Side-chain changes in a minibinder against a STAS domain-containing protein

The target was a STAS domain-containing protein from Bacillota.

Target sequence: MEFRRGILFIRLKGDLNKNTIKGVIDEDFKYVVLNLDNMYSIDSYSIKYINKIRKNIEYEDGKLIICDKYNTTSRLLKDIPKISNEYDAFKLFERMI

Starting binder sequence: MSDYEEFLKEVEKLKKFWKEVKAGKLDNDRIKIKRDFVKELIDFYEKKFKKGEISDDEYKDAIVFLEYMYERFSRYLKKNQ

Structure prediction before any mutation:
């Protein structure tokens, strides 16, 4: 993971499931980009887990968004804002920083 | 150690402290003292930035995290007064 200009970038890869998703998303940062560009698969547990973490962050006035350049999660994580490029996160959060 | 490296160490301490706050292990006076300390850190890094002693990117990291923690502590204290 990388913290840059007030944004935490968490880059996940491979198969996302109960055994691989736990503890990899930090809830203590205000602005989080979850990059799924290199994800191969995602199960229902991981989908629920990501949505729960997002809701926890937003409850504290933070934001979690997804970076997905191949648009593979548009249906599965449909309620979470998406960008196709991590660089766009800086424009999205500019007024907030 | 640089001022930014000191900030990163403080991040880990504040995350641990917040975990204890959420677990109900700390009285409100201790939480108020830590919140006020966070405000002092915000002022410290602002001074460093104005003097050119940390970069714009480093300053943004510090301020975004520290203001967020200040707000979380304040919100908790408001609910539990």
């Amino acid at each position: 993971m990388e913290f840059r200009r007030g944004i935490l970038f968490i880059r996940l890869k491979g198969d996302l499931n109960k055994n691989t998703i736990k503890g990899v998303i930090d809830e203590d940062f205000k602005y989080v980009v979850l990059n799924l560009d290199n994800m191969y698969s995602i199960d229902s547990y991981s989908i629920k887990y990501i949505n729960k973490i997002r809701k926890n962050i937003e409850y504290e006035d933070g934001k979690l968004i997804i970076c997905d350049k191949y648009n593979t999660t548009s249906r599965l994580l449909k309620d979470i804002p998406k960008i196709s490029n991590e660089y766009d996160a800086f424009k999205l959060f500019e007024r907030m920083i | 150690m640089s001022d930014y490296e000191e900030f990163l160490k403080e991040v880990e301490k504040l995350k641990k402290f917040w975990k204890e706050v959420k677990a109900g292990k700390l009285d409100n006076d201790r939480i108020k003292i830590k919140r006020d300390f966070v405000k002092e850190l915000i002022d410290f890094y602002e001074k460093k930035f104005k003097k050119g002693e940390i970069s714009d990117d480093e300053y943004k990291d510090a301020i975004v995290f520290l203001e967020y923690m200040y707000e979380r502590f304040s919100r908790y204290l408001k609910k539990n007064q």

All structures and binding outcomes described here were computed predictions, and none came from an experiment.

Step 1. The binder mutations Asp57Val + Val64Ile + Glu71Gln greatly reduced predicted binding, so the starting design remained the parent. All lay on helix 3, where Asp57 had formed a salt bridge with target Arg5, Glu71 another with target Lys30, and Val64 had rested against target Gly6, Tyr31 and Ile97. The variant could not be placed reliably, and either the lost charges or the added bulk might have been responsible.

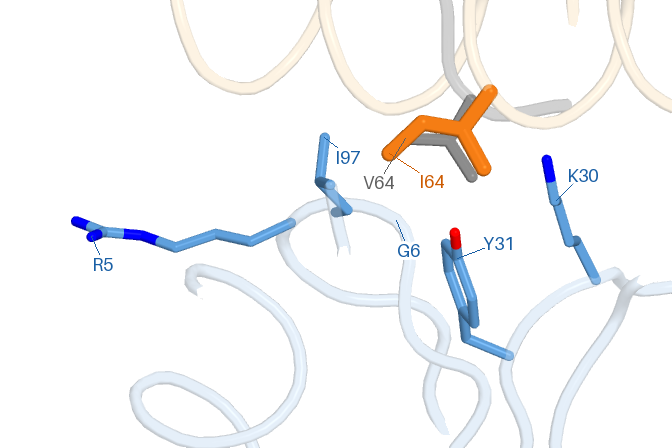
Val64Ile near target Gly6, Tyr31 and Ile97, with the old side chain in gray, the new one in orange and target residues in blue. The close-ups each come from a single predicted structure, whose polar contacts are dashed; the text follows the consensus of the predictions, so the two can differ.

Step 2. Asp57Ser + Tyr68Ala + Glu71Ala underperformed the parent in silico by a wide margin and was discarded. It removed the same two carboxylates, along with the Tyr68 ring that had lain against target Asp28, Phe29, Lys30 and Glu60. No dependable complex emerged, probably because the short replacements supplied neither charge nor packing surface.

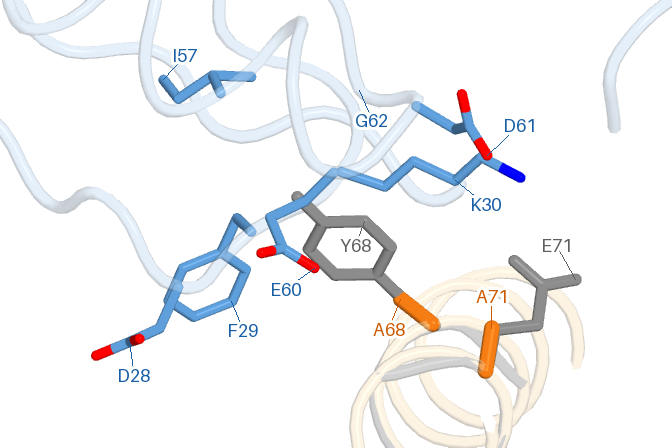
Tyr68Ala + Glu71Ala overlaid on the parent's pose, near target Asp28, Phe29, Lys30 and Glu60.

Step 3. Asp61Asn improved predicted binding and became the parent. On helix 3, the aspartate had contacted target Phe3 and Arg4 and hydrogen-bonded to the backbone of target Arg5 and Gly6. Asparagine kept these interactions and added a bond to the target's Phe3 backbone. An amide can donate as well as accept hydrogen bonds, which probably suited this exposed main chain. Nearby, binder Asp57 exchanged its salt bridge and packing with target Arg5 for a bond to that residue's backbone.

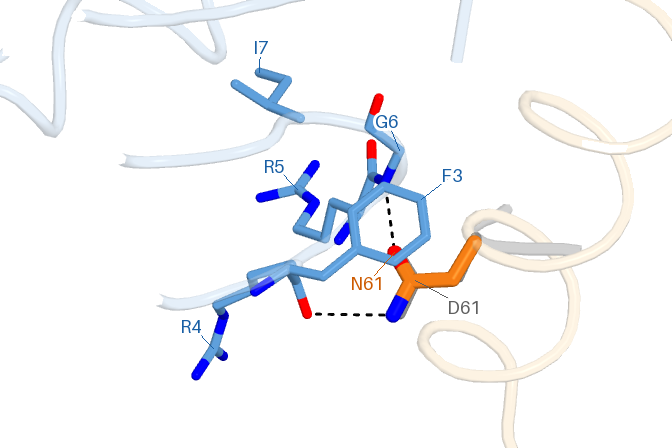
Asp61Asn beside target Phe3, Arg4, Arg5 and Gly6.

Step 4. With Lys15Ile + Lys60Leu + Lys79Glu, the binder was predicted to bind far more weakly, and the parent stood. Lys15 on helix 1 had paired with target Asp26 and touched target Asp28. On helix 3, Lys60 had sat against the like-charged target Arg5, while Lys79 only grazed target Tyr59. Losing the Lys15 salt bridge was a plausible cause, but there was no trustworthy bound model to examine.

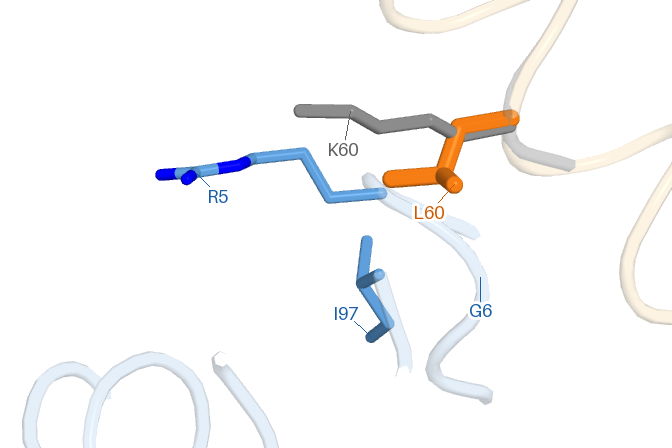
Lys60Leu overlaid on the parent's pose, near target Arg5, Gly6 and Ile97.

Step 5. Arg30Glu + Glu71Lys + Lys79Glu left predicted binding essentially unchanged and was not kept. Glu71 had only brushed target Lys30, whereas Lys71 formed a salt bridge with target Asp61. Glu79 hydrogen-bonded to target Tyr59, and binder position 30 on helix 2 stayed out of steady contact. Binder Arg72 lost its salt bridge to target Glu60, which may have offset the gains.

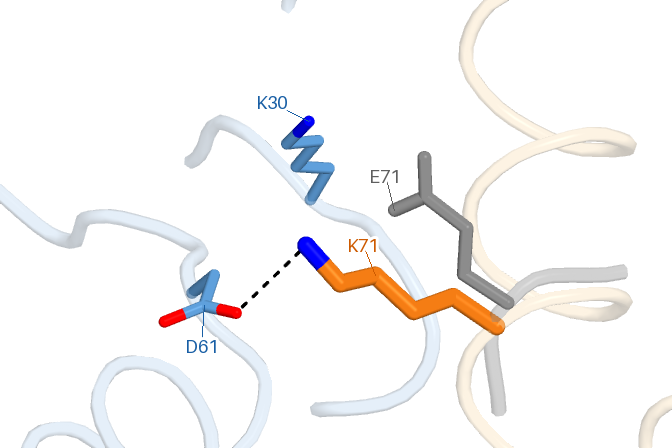
Glu71Lys with target Lys30 and Asp61.

Step 6. Lys60Pro + Arg72Glu + Lys79Asn sharply reduced predicted binding and was dropped. Arg72 on helix 3 had formed salt bridges with target Asp28 and Glu60, so glutamate would have faced like charges. Proline, replacing the lysine beside target Arg5, could also have distorted the helix, while Lys79 had little contact to lose. The binding mode became uncertain, and these effects were not separated.

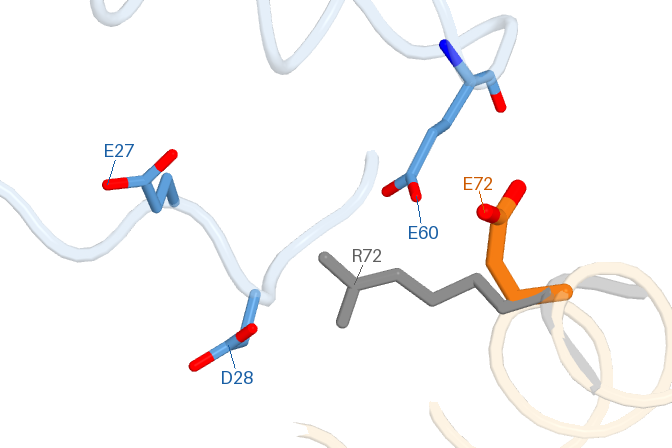
Arg72Glu overlaid on the parent's pose, near target Glu27, Asp28 and Glu60.

Step 7. Glu6Gln + Met69Asn + Glu71Lys outperformed the parent in silico and replaced it. Met69 on helix 3 had scarcely reached target Asp28, but Asn69 hydrogen-bonded to its backbone. Lys71 again paired with target Asp61, and position 6 on helix 1 had no stable contact. Elsewhere, binder Val11 met target Phe29 and binder Lys22 paired with target Glu27. Because Glu71Lys had brought no net gain in step 5, the new amide at 69 was the likelier contributor, although it was never tested alone.

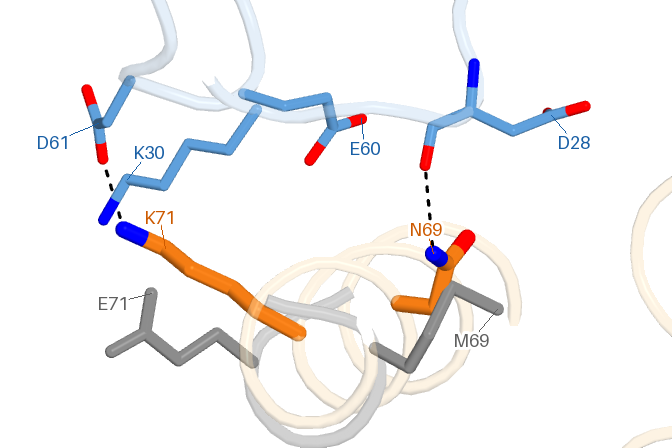
Met69Asn + Glu71Lys with target Asp28, Lys30, Glu60 and Asp61.

Step 8. Lys47Glu + Asp56Glu + Glu58Gln performed about as well as the parent in silico and was set aside. None of these residues, on helices 2 and 3, engaged the target steadily before or after mutation. The salt bridge from binder Lys71 to target Asp61 disappeared without evident cost, suggesting that it mattered little.

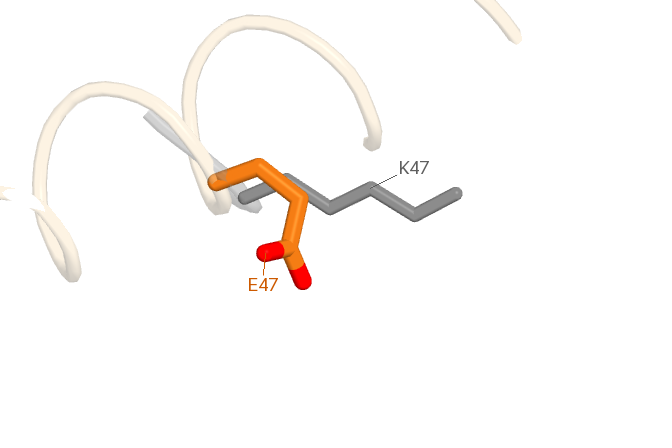
Lys47Glu, with no target residue close enough to be drawn.

Step 9. The variant Leu14Ile + Asp56Glu + Lys60Leu was predicted to bind more tightly and became the parent. Glu56, one methylene longer than aspartate, now reached target Arg5 in a salt bridge. Leu60 kept the lysine's packing against that arginine without its positive charge, but no longer touched target Ile97. Position 14 on helix 1 made no lasting contact. Asp56Glu had formed no such bridge in step 8, so the two changes near the arginine may have cooperated. With Lys60Leu tolerated here and Lys79Glu in step 5, Lys15Ile became the main suspect for step 4.

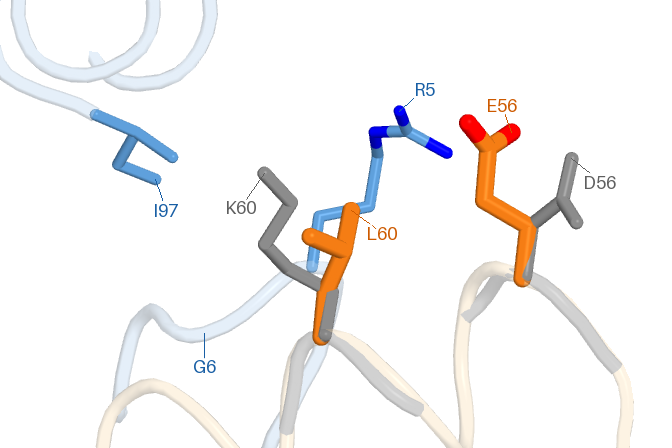
Asp56Glu + Lys60Leu with target Arg5, Gly6 and Ile97.

Step 10. Phe65Lys + Arg72Tyr + Arg75Glu underperformed severely in silico and was rejected. Along helix 3, Phe65 had covered target Asp28 and Phe29, Arg72 had paired with target Glu27 and Asp28, and Arg75 with target Glu60 and Asp61. No convincing bound arrangement was found, plausibly because both aromatic packing and charge complementarity to this acidic surface had been removed.

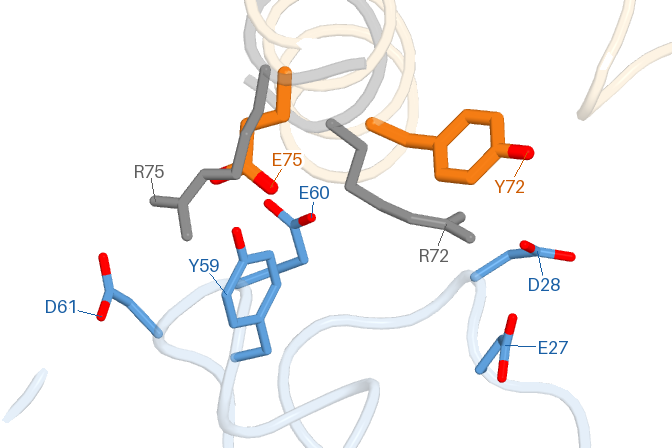
Arg72Tyr + Arg75Glu overlaid on the parent's pose, near target Glu27, Asp28, Tyr59, Glu60 and Asp61.

Step 11. After Ser2Thr + Glu10His + Asp43Val, predicted binding was much the same, and the parent was retained. These sites, in the N-terminal loop, helix 1 and helix 2, lacked steady target contacts in either form. Binder Val64 gained contact with target Ile97 to no apparent benefit.

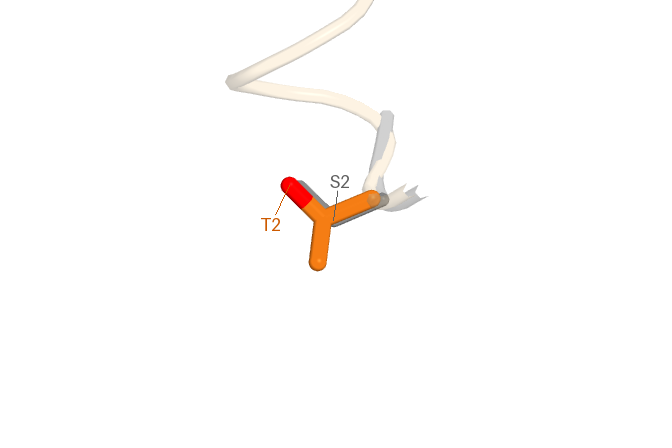
Ser2Thr, with no target residue within drawing range.

Step 12. Glu12Gln made no appreciable difference to predicted binding and was not adopted. Neither side chain at this helix 1 position held a contact with the target, so the charge appeared dispensable.

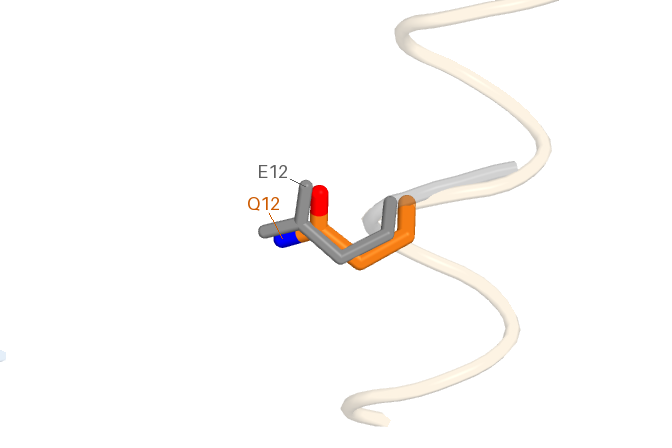
Glu12Gln, with no target residue near enough to show.

Step 13. Asp57Trp reduced predicted binding steeply, leaving the parent in place. The aspartate's hydrogen bond to the backbone of target Arg5 gave way to packing of the indole against target Arg4 and Arg5. Although several other packing contacts appeared, binder Asn61 lost its bond to the backbone of target Phe3, and binder Tyr68 its bond to that of target Ile57. The bulky ring seemed to have shifted helix 3, trading directional bonds for less useful surface contact.

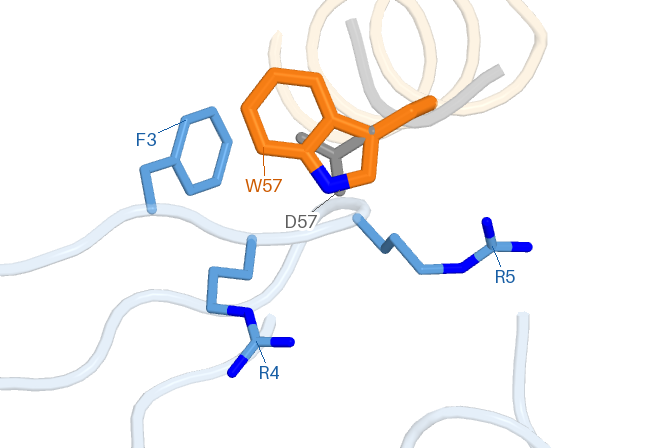
Asp57Trp with target Phe3, Arg4 and Arg5.

Step 14. Lys22Arg + Asn61Glu + Arg75Val was predicted to bind much more weakly and went no further. Its position on the target was unresolved. Glutamate, longer and lacking an amide donor, probably could not reproduce the bonds from Asn61 to the backbone of target Phe3, Arg5 and Gly6. Valine could not replace the Arg75 salt bridges or its bond to the backbone of target Tyr59. Lys22Arg preserved the charge facing target Glu27 and seemed the mildest change.

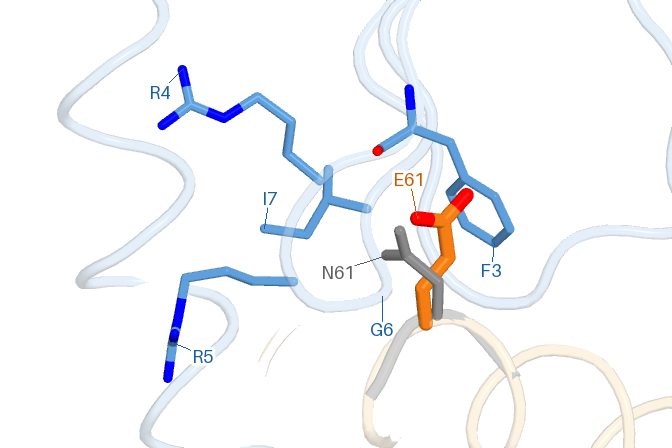
Asn61Glu overlaid on the parent's pose, near target Phe3, Arg4, Arg5 and Gly6.

Step 15. Phe7Gly + Leu60Val + Val64His fell far below the parent in silico and was discarded. Glycine removed the helix 1 ring that had met target Phe3, and valine shortened the side chain against target Arg5. Histidine put a larger, polar group where Val64 had fitted among target Gly6, Lys30 and Tyr31. Any of these might have explained the absence of a reliable complex.

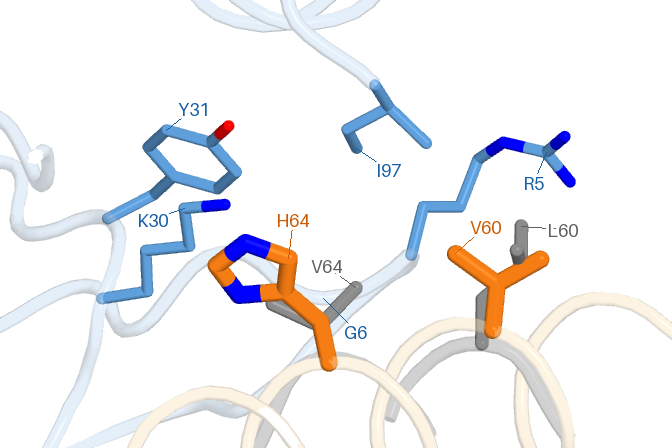
Leu60Val + Val64His overlaid on the parent's pose, near target Arg5, Gly6, Lys30 and Tyr31.

Step 16. Arg72Tyr greatly reduced predicted binding, and the parent was kept. Arginine had formed salt bridges with target Glu27 and Asp28 while lying against target Glu60, and with neutral tyrosine no clear binding mode remained. This single mutation could have accounted for step 10 and, in line with step 6, suggested that the acidic cluster needed a positive partner.

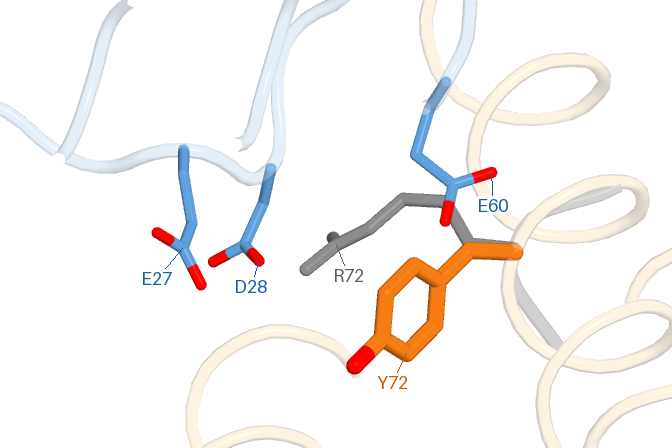
Arg72Tyr overlaid on the parent's pose, near target Glu27, Asp28 and Glu60.

Step 17. For Lys22Tyr + Glu56Tyr + Phe65Ile, predicted binding was far weaker, so the parent stayed. The tyrosines removed the charges that had paired with target Glu27 and Arg5, and branched isoleucine replaced the flat ring against target Asp28 and Phe29. The modelled complex was too uncertain to show which loss mattered most.

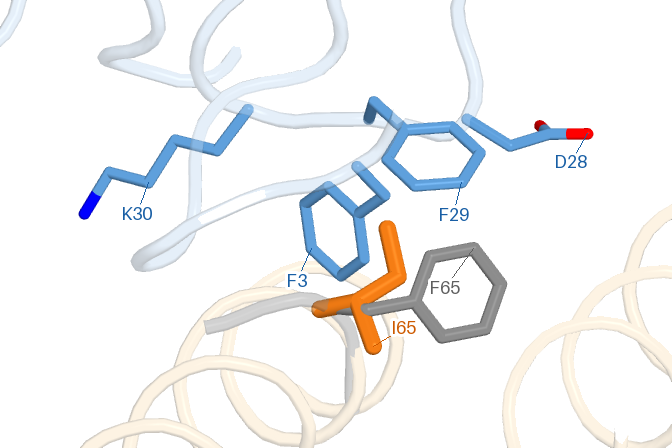
Phe65Ile with target Phe3, Asp28, Phe29 and Lys30.

The best design was the one reached in step 9, carrying Glu6Gln + Leu14Ile + Asp56Glu + Lys60Leu + Asp61Asn + Met69Asn + Glu71Lys. It far outperformed the starting design in silico, and its interface was predicted with confidence.

Final binder sequence: MSDYEQFLKEVEKIKKFWKEVKAGKLDNDRIKIKRDFVKELIDFYEKKFKKGEISEDEYLNAIVFLEYNYKRFSRYLKKNQ

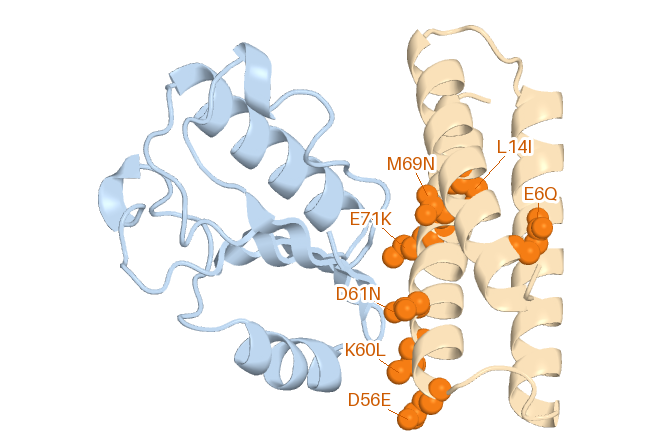
The whole final complex, with the target in pale blue, the binder in pale orange and side chains that differ from the start as orange spheres.

The predictions favored an interface carried by binder helix 3. At the target's Phe3 to Gly6 segment, they preferred short polar side chains that bonded to backbone, namely Asn61 and Asp57, with acidic Glu56 and neutral Leu60 beside target Arg5. In the middle, the favored binder had compact Val64, aromatic Phe65 and Tyr68 against target Asp28 and Phe29, and another backbone-bonding amide in Asn69. The target's acidic residues were best met by positive side chains: Arg72 and Arg75, supported by Lys15 and Lys22 from helix 1. The evidence was firmest for binder positions 57, 61 and 72, which were mutated alone, while the other preferences were inferred from combinations. The predictions argued against bulk at 57 and loss of the charge at 72, and less directly against proline within helix 3 or removal of its central aromatic rings. Variants that changed only residues without target contacts brought no predicted gain.